# A helical minibinder against Thermotogota dihydrofolate reductase

The starting design is a 79-residue helical minibinder that lays its first and fourth helices against dihydrofolate reductase from Thermotogota, an enzyme of folate metabolism. All structures and binding effects described here come from computation, and none has been measured in a laboratory.

Target sequence: MRKIIIAAVTVNGYLSHSETESSHWTSKADKRFFREATSGGRGVIIVGRKTYETIPGGLPGRQMVVLTTQPKCFPNTPGVVFRSDPVEIILTDMEAKGYTESWIAGGRQVYTLFLRKGYVDEIYLTVEPVLFDRGIPFLSELAQDTPLSLISQRLLDDQTVLLHYRTPFSGG

Starting design: GPPTLQEFWFFFYYEVDDADPATFRRISRLLRRRLRRLARSDPVAARALAALERFVRNGDDADENELSDALAPLVRRYG

Predicted complex (target, then binder):
Amino acid sequence: MRKIIIAAVTVNGYLSHSETESSHWTSKADKRFFREATSGGRGVIIVGRKTYETIPGGLPGRQMVVLTTQPKCFPNTPGVVFRSDPVEIILTDMEAKGYTESWIAGGRQVYTLFLRKGYVDEIYLTVEPVLFDRGIPFLSELAQDTPLSLISQRLLDDQTVLLHYRTPFSGG
Amino acid sequence: GPPTLQEFWFFFYYEVDDADPATFRRISRLLRRRLRRLARSDPVAARALAALERFVRNGDDADENELSDALAPLVRRYG
Repeated sequence: MRKIIIAAVTVNGYLSHSETESSHWTSKADKRFFREATSGGRGVIIVGRKTYETIPGGLPGRQMVVLTTQPKCFPNTPGVVFRSDPVEIILTDMEAKGYTESWIAGGRQVYTLFLRKGYVDEIYLTVEPVLFDRGIPFLSELAQDTPLSLISQRLLDDQTVLLHYRTPFSGG
Repeated sequence: GPPTLQEFWFFFYYEVDDADPATFRRISRLLRRRLRRLARSDPVAARALAALERFVRNGDDADENELSDALAPLVRRYG
């Protein structure tokens, strides 16, 4: 199963202005890319609780896993499972269910967790043409520098860049 | 069956820019009807309805964003 980070950041590396802000601020082109990348039913979307709270009831036609210490506090939600298990167990379960792609869609703590554990094969990073004065950075501490290999780059629109990287953990 | 509030949220958040005019008019009409019913007792639905009507009239990104932000708590409340 491919494990893929999908994220949108400002030029100066922010995900959002605050922990409770949604991705509403990102370009239309980024939203189209996210929709197209996560379509087709072969992928599971993995998010933290704070990110889930900005995505009302999950994403239609998509399976979502929400990482939370309190999975029992959430009502039954079609297409959404709430998990407190170690991410290794979650990834094994998703692979056993036949998912070929895992889309790690944030936030900062979830991106950092998967990178620290080496459970990321690829990164899709949208760079939005804006600088935030302050906000939530893409990552927390990774414990060590992690070099990336550029697979491709392209314009999503005339102002918005998509970067596609492979991590050193790919194939492992 | 009629679209859920989650499906309305998804349309305006992810799909509206790619929708043809007939689809846009149909989805907007269905959402307006739903929001009018909820707005009788829910001020968040009244805010969403006002944002929808401004967006339909003017097409401004700010009104689309307000609509999506107001739909989020309604999805959590009503499914």

Helix 1 runs between two parts of the target. At one end, binder Q6, E7, W9 and F10 meet the target loop spanning I55 to R62. Further along, binder Y13 reaches target S23, H24 and K31, while Y14 lies against the target helix bearing K31, F34 and R35. Binder D17 forms a salt bridge with target K28, and D18 pairs with target R32 and R35.

On helix 4, binder D61 and E64 also pair with target K28, A72 and V75 rest against target P56, and R76 hydrogen-bonds to the backbone of target E53. Each design below is made from the current lead and compared with it. Mutations always refer to the binder.

## Contacts with target K28 and the I55–R62 loop

The first design combines E7I and D17E, both on helix 1, and is predicted to be deleterious. In the starting design, E7 lies against target P60 and D17 pairs with target K28. The mutations remove one charge and lengthen the side chain carrying another. The variant cannot be placed reliably on the target, so its new contacts are unknown and neither mutation can be singled out.

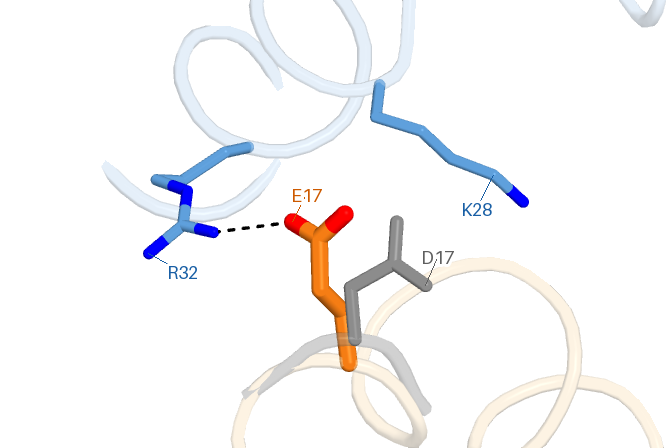
D17E is shown near target K28 and R32, with the old side chain in gray, the new one in orange and target residues in blue. Only one of the repeated predictions is pictured each time, with dashes for its possible hydrogen bonds; the text follows the consensus of the predictions, so the two can differ.

W9Y on helix 1 with R76H on helix 4 is disfavored by the calculation. The large ring of W9 covers target I55, P56 and L59, and R76 reaches the backbone of target E53. Smaller side chains may struggle to span these distances, although the modelled complex is too uncertain to show what happens.

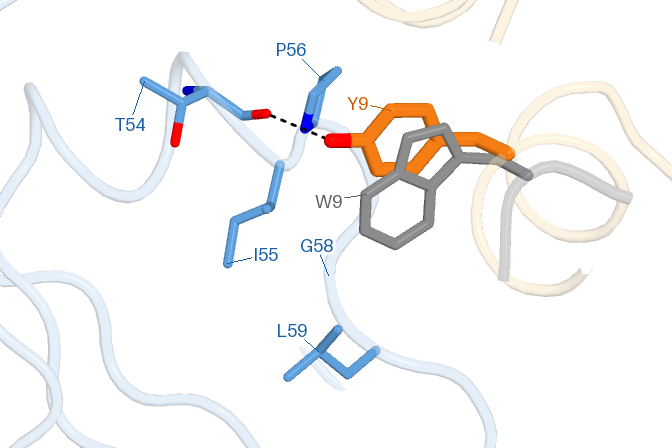
W9Y is shown beside target T54, I55, P56, G58 and L59.

Pairing E7D with D61F is computed to be unfavorable. The first shortens the side chain next to target P60, and the second replaces a helix 4 salt-bridge partner of target K28 with an uncharged ring. Losing that charge is a plausible cost, but no dependable binding geometry emerges to confirm it.

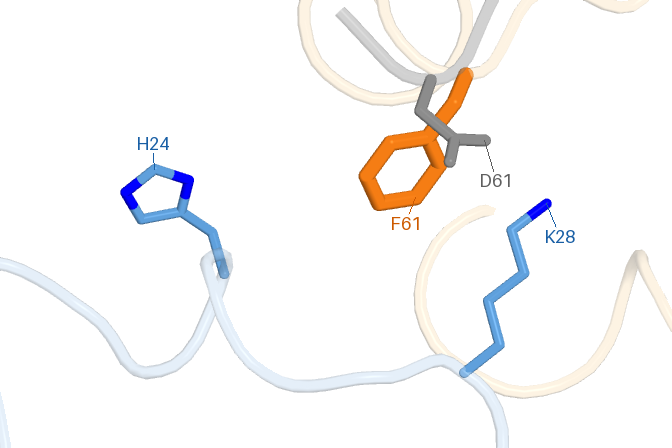
D61F is shown with target H24 and K28.

Q6Y together with R76E is predicted to be damaging. Q6 hydrogen-bonds to the backbone of target G57 and G58, a role that a bulky tyrosine may fill poorly. Glutamate at position 76 cannot donate arginine's hydrogen bond and would bring negative charge near target E53. These are chemical inferences, since the variant's placement is unresolved. The starting design remains the current lead.

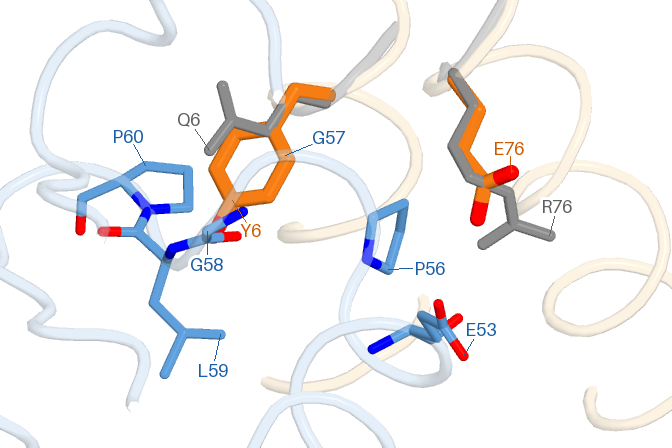
Q6Y and R76E are shown near target E53 and P56 through P60, with the variant overlaid on the earlier design's pose.

Q6N on its own is predicted to be beneficial. Asparagine keeps the amide on a shorter side chain, retaining the hydrogen bond to the backbone of target G58 and the contact with P60 while giving up the bond to G57. Meanwhile, binder R76 gains a hydrogen bond to the backbone of target I55 and a contact with P56. The shorter residue may let both helices settle better around the loop. This design becomes the current lead.

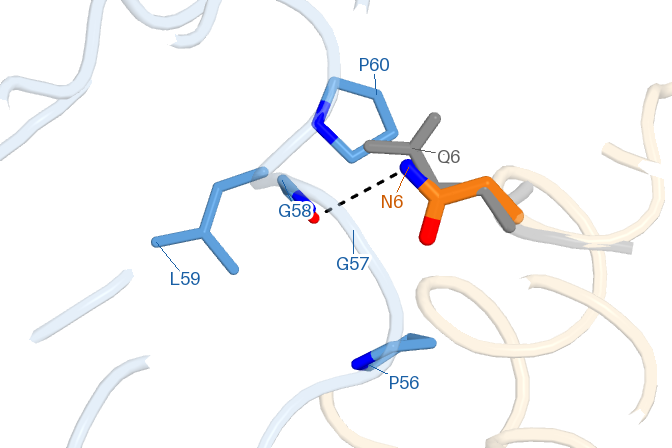
Q6N is shown against the target loop from P56 to P60.

## Around target H24 and the K31–R35 helix

F12Y with N65H is favored by the calculation, and both are carried forward. Position 12 on helix 1 has no lasting contact with the target as either residue. On helix 4, N65 only grazes target H24, whereas histidine lies against it and forms a hydrogen bond. That new contact is the likelier source of the gain, though the two mutations are not tested separately.

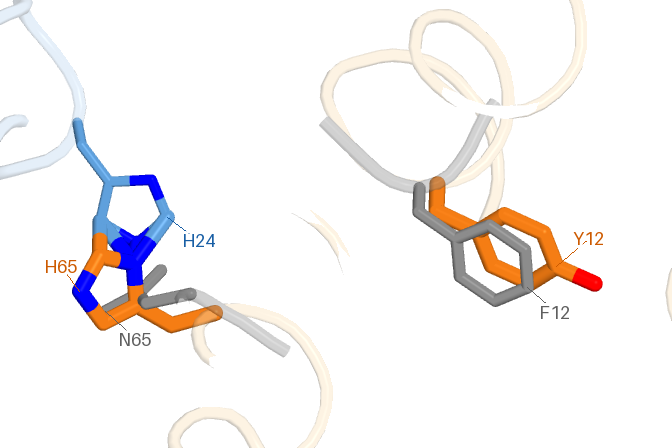
N65H and F12Y are shown with target H24.

The single mutation Y14F is predicted to be neutral. Phenylalanine keeps the contacts with target K31, F34 and R35 and the main-chain hydrogen bond to R35, which suggests that the tyrosine hydroxyl adds little. Elsewhere, binder Y13 loses its hydrogen bond to target S23, and D61 loses its close packing with target K28. The current lead stays as it is.

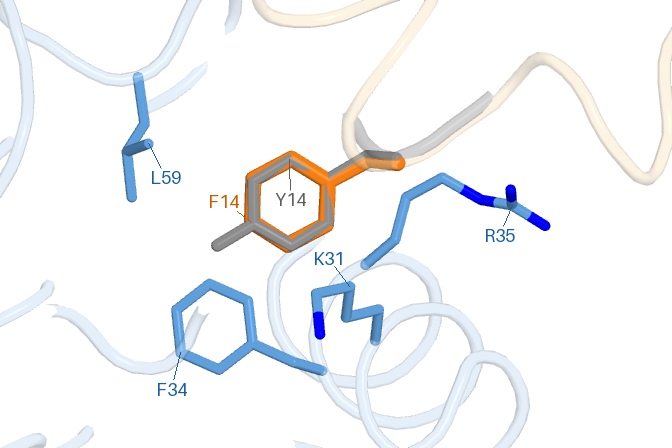
Y14F is shown among target K31, F34, R35 and L59.

L30A, on helix 2, is predicted to be tolerated, with no clear advantage. Neither leucine nor alanine engages the target, and the only contact lost is the packing of binder D61 against target K28. The mutation is not retained.

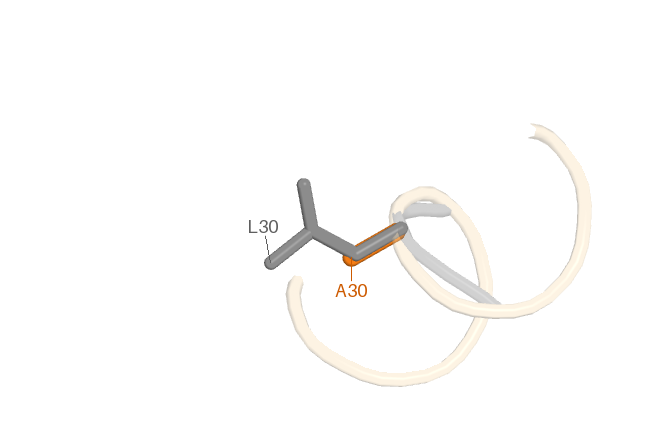
L30A is shown with no target residue near enough to draw.

The helix 1 pair Y13I and E15Q is computed to be unfavorable. Isoleucine still touches target H24 and K31, but tyrosine's hydrogen bonds to S23 and the H24 backbone are gone. Position 15 only brushes target R35 before and after. Binder H65 also loses its hydrogen bond to target H24, and D61 its packing with K28, while N6 gains a bond to the target P56 backbone. The thinner network around target H24 may explain the result.

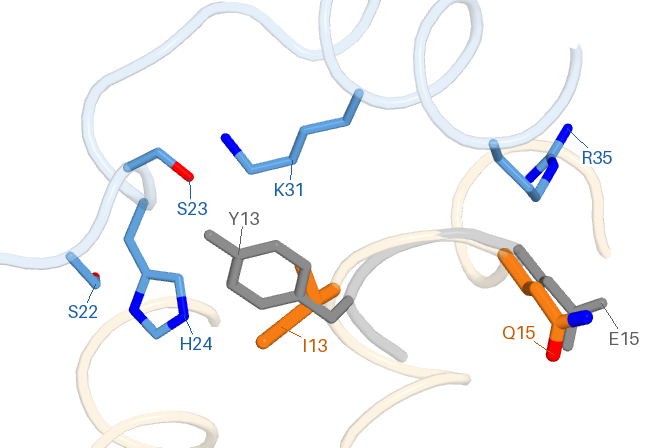
Y13I and E15Q are shown with target S22, S23, H24, K31 and R35.

Y14F combined with D69E is predicted to be advantageous, making this the current lead. F14 again preserves the contacts of tyrosine. On helix 4, D69 makes a glancing contact with target H24, and E69 makes no consistent one. The hydrogen bonds from binder Y13 to target S23 and from binder H65 to target H24 both disappear. Because Y14F alone is neutral, the gain seems to need D69E, by itself or in combination, but the contacts do not explain it.

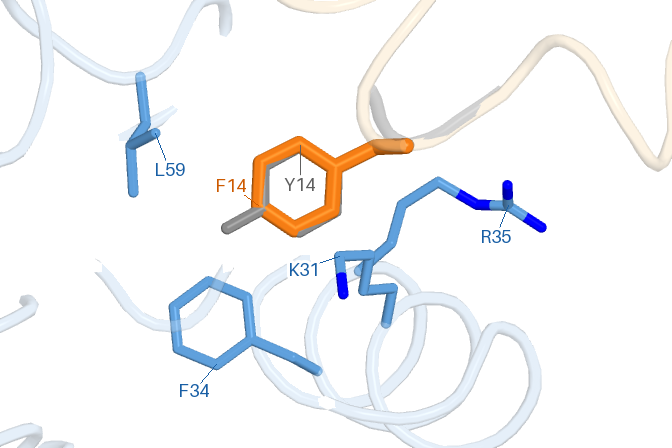
Y14F is shown with target K31, F34, R35 and L59.

## Helix 4 near target K28, and helix 2

A design carrying E64Q and S68T on helix 4 is computed to be favorable, and both mutations join the current lead. Glutamine trades the salt bridge with target K28 for a marginal contact, and position 68 stays clear of the target. With binder D17 and D61 already paired to that lysine, a third acid may be redundant. The contacts give no direct reason for the improvement.

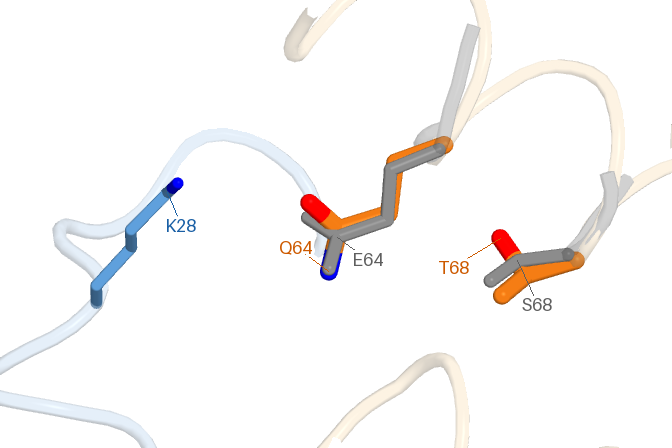
E64Q and S68T are shown with target K28.

F24H plus I27M leaves the prediction essentially unchanged. Both positions lie on binder helix 2, and neither holds a contact with the target before or after mutation, which fits the neutral result. Neither is carried forward.

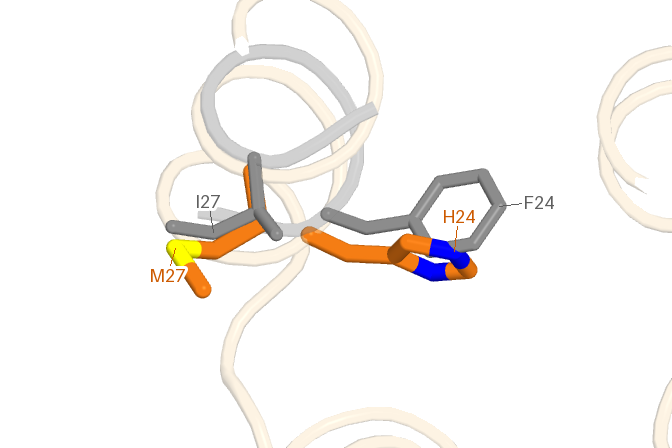
Binder mutations F24H and I27M are shown with no target residue in drawing range.

## The binding face of helix 1 and its neighbors

F14H is predicted to be strongly deleterious. Histidine keeps the main-chain hydrogen bond to target R35 but loses the side-chain contacts with K31, F34 and R35. Binder N6 also shifts from target G58 to G57. Target F34 and the aliphatic stems of the two basic residues form a nonpolar surface, which probably suits the six-membered ring of phenylalanine or tyrosine better than a smaller, more polar imidazole.

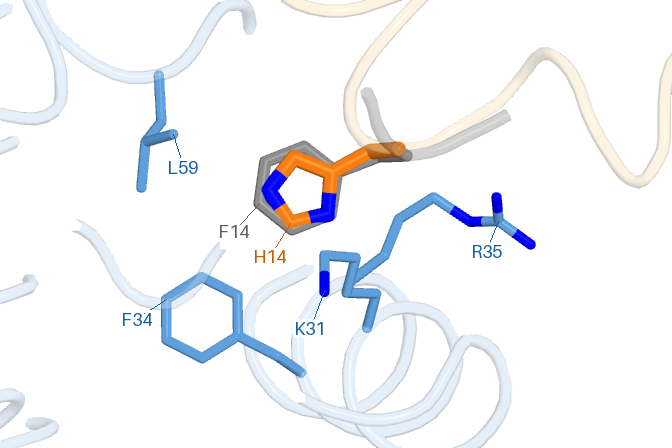
F14H is shown facing target K31, F34, R35 and L59.

The calculation disfavors D17P with R76Q. Proline still touches target K28 but cannot form the salt bridge, and it may disturb helix 1. On helix 4, glutamine loses arginine's hydrogen bonds to the backbone of target E53 and I55 and hardly reaches P56. Either loss could matter, and a new contact between binder F14 and target L59 does not make up the difference.

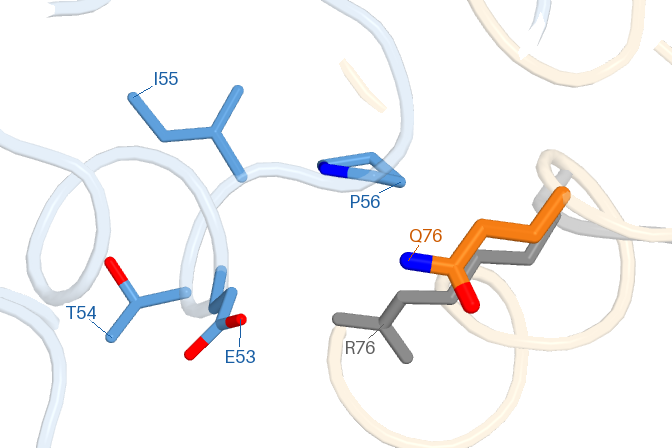
R76Q is shown near target E53, T54, I55 and P56.

F10Y with Y13A is predicted to be highly damaging. Y10 keeps the contacts with target R35, L59 and P60 and meets R62 through a hydrogen bond instead of packing. Alanine at position 13 gives up target H24 entirely and scarcely touches K31. Binder F14 loses its packing with target R35, while N6 adds contacts with target P56 and G57. Removing the Y13 ring looks like the larger cost, although a penalty from F10Y cannot be excluded.

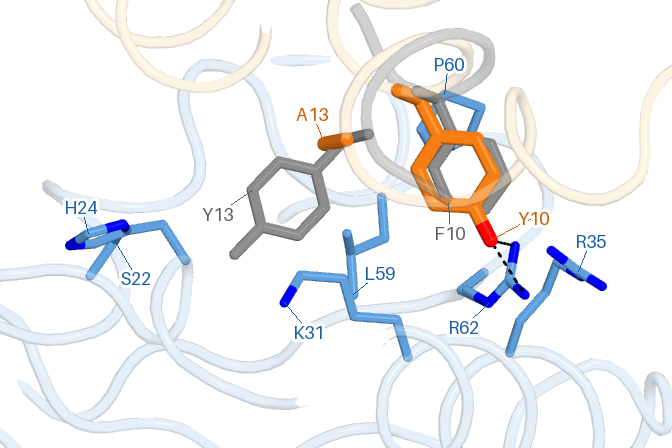
F10Y and Y13A are shown with target S22, H24, K31, R35, L59, P60 and R62.

W9F alone is strongly disfavored by the calculation. Tryptophan spans target I55, P56 and L59, whereas phenylalanine reaches only I55. Binder N6, Y13 and F14 each pick up a contact elsewhere without rescuing the design. This hydrophobic patch appears to need the breadth of the indole, a reading consistent with the earlier design containing W9Y.

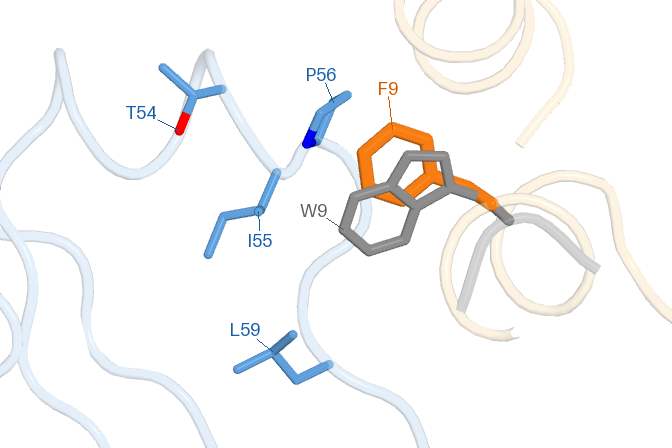
W9F is shown beside target T54, I55, P56 and L59.

Combining E7R with Q64H is computed to be very unfavorable. Arginine touches target P60 as glutamate does, histidine loses the faint contact with target K28, and binder Y13 gains a hydrogen bond to the target S23 backbone. These small changes do not account for so large a drop. Reversing the charge at position 7, opposite a site rich in lysine and arginine, is one possible cause.

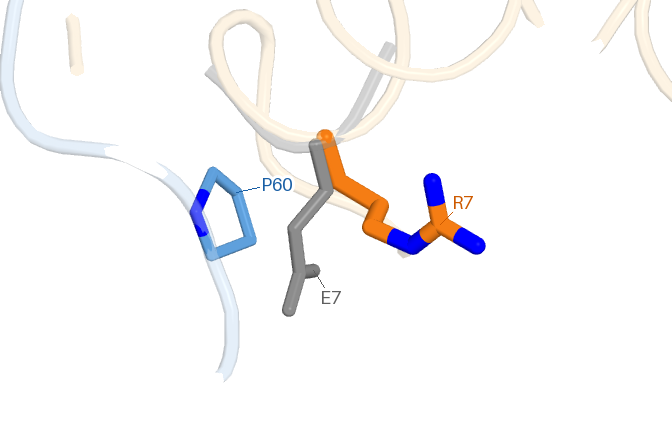
E7R is shown next to target P60.

E7H with F14W is predicted to be severely deleterious. H7 keeps the contact with target P60. W14 retains target K31, F34 and the main-chain bond to R35, but its ring contacts L59 in place of R35. Binder N6 gains contacts with target G57, and Y13 a hydrogen bond to target S23. The indole may fit this spot poorly, or the loss of the acid at position 7 may be costly, and this design cannot separate the two.

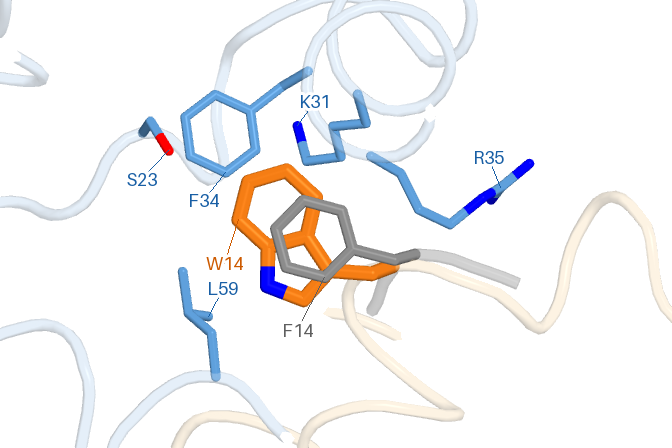
F14W is shown with target S23, K31, F34, R35 and L59.

## The resulting interface

The best design overall is the lead established by E64Q and S68T, which also carries Q6N, F12Y, N65H, Y14F and D69E. It is predicted to bind far better than the starting design, and its interface is modelled with confidence.

Final design: GPPTLNEFWFFYYFEVDDADPATFRRISRLLRRRLRRLARSDPVAARALAALERFVRNGDDADQHELTEALAPLVRRYG

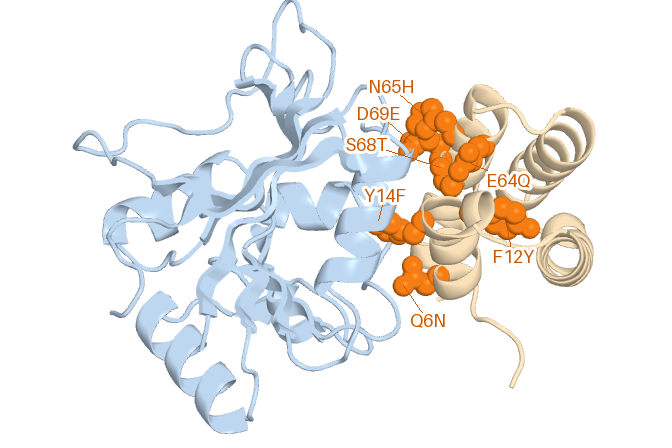
The whole final complex is shown with the target in pale blue, the binder in pale orange and the side chains that differ from the start as orange spheres.

## What the target wants from a binder

The predictions favor an aromatic face on helix 1. The clearest preferences are tryptophan at position 9, spanning target I55, P56 and L59, and phenylalanine or tyrosine at position 14, against target K31, F34 and R35. Between them, binder F10 covers target R35, L59, P60 and R62, and binder Y13 contacts target H24 and K31.

Polar residues frame this face. At the target loop, the calculation prefers asparagine to glutamine at position 6, and the best design keeps R76 bonded to the target backbone, with A72 and V75 against target P56. Binder D17 and D61 pair with target K28, and D18 with target R32 and R35, while an acid at position 64 appears dispensable. Histidine at position 65 adds a contact with target H24. The helix 2 mutations make little predicted difference.

The predictions argue most directly against shrinking W9 or placing histidine at position 14. They also disfavor every design that replaces binder E7, Y13, D17, D61 or R76. Those replacements all come paired with another mutation, so keeping these residues is a cautious choice based on less direct evidence.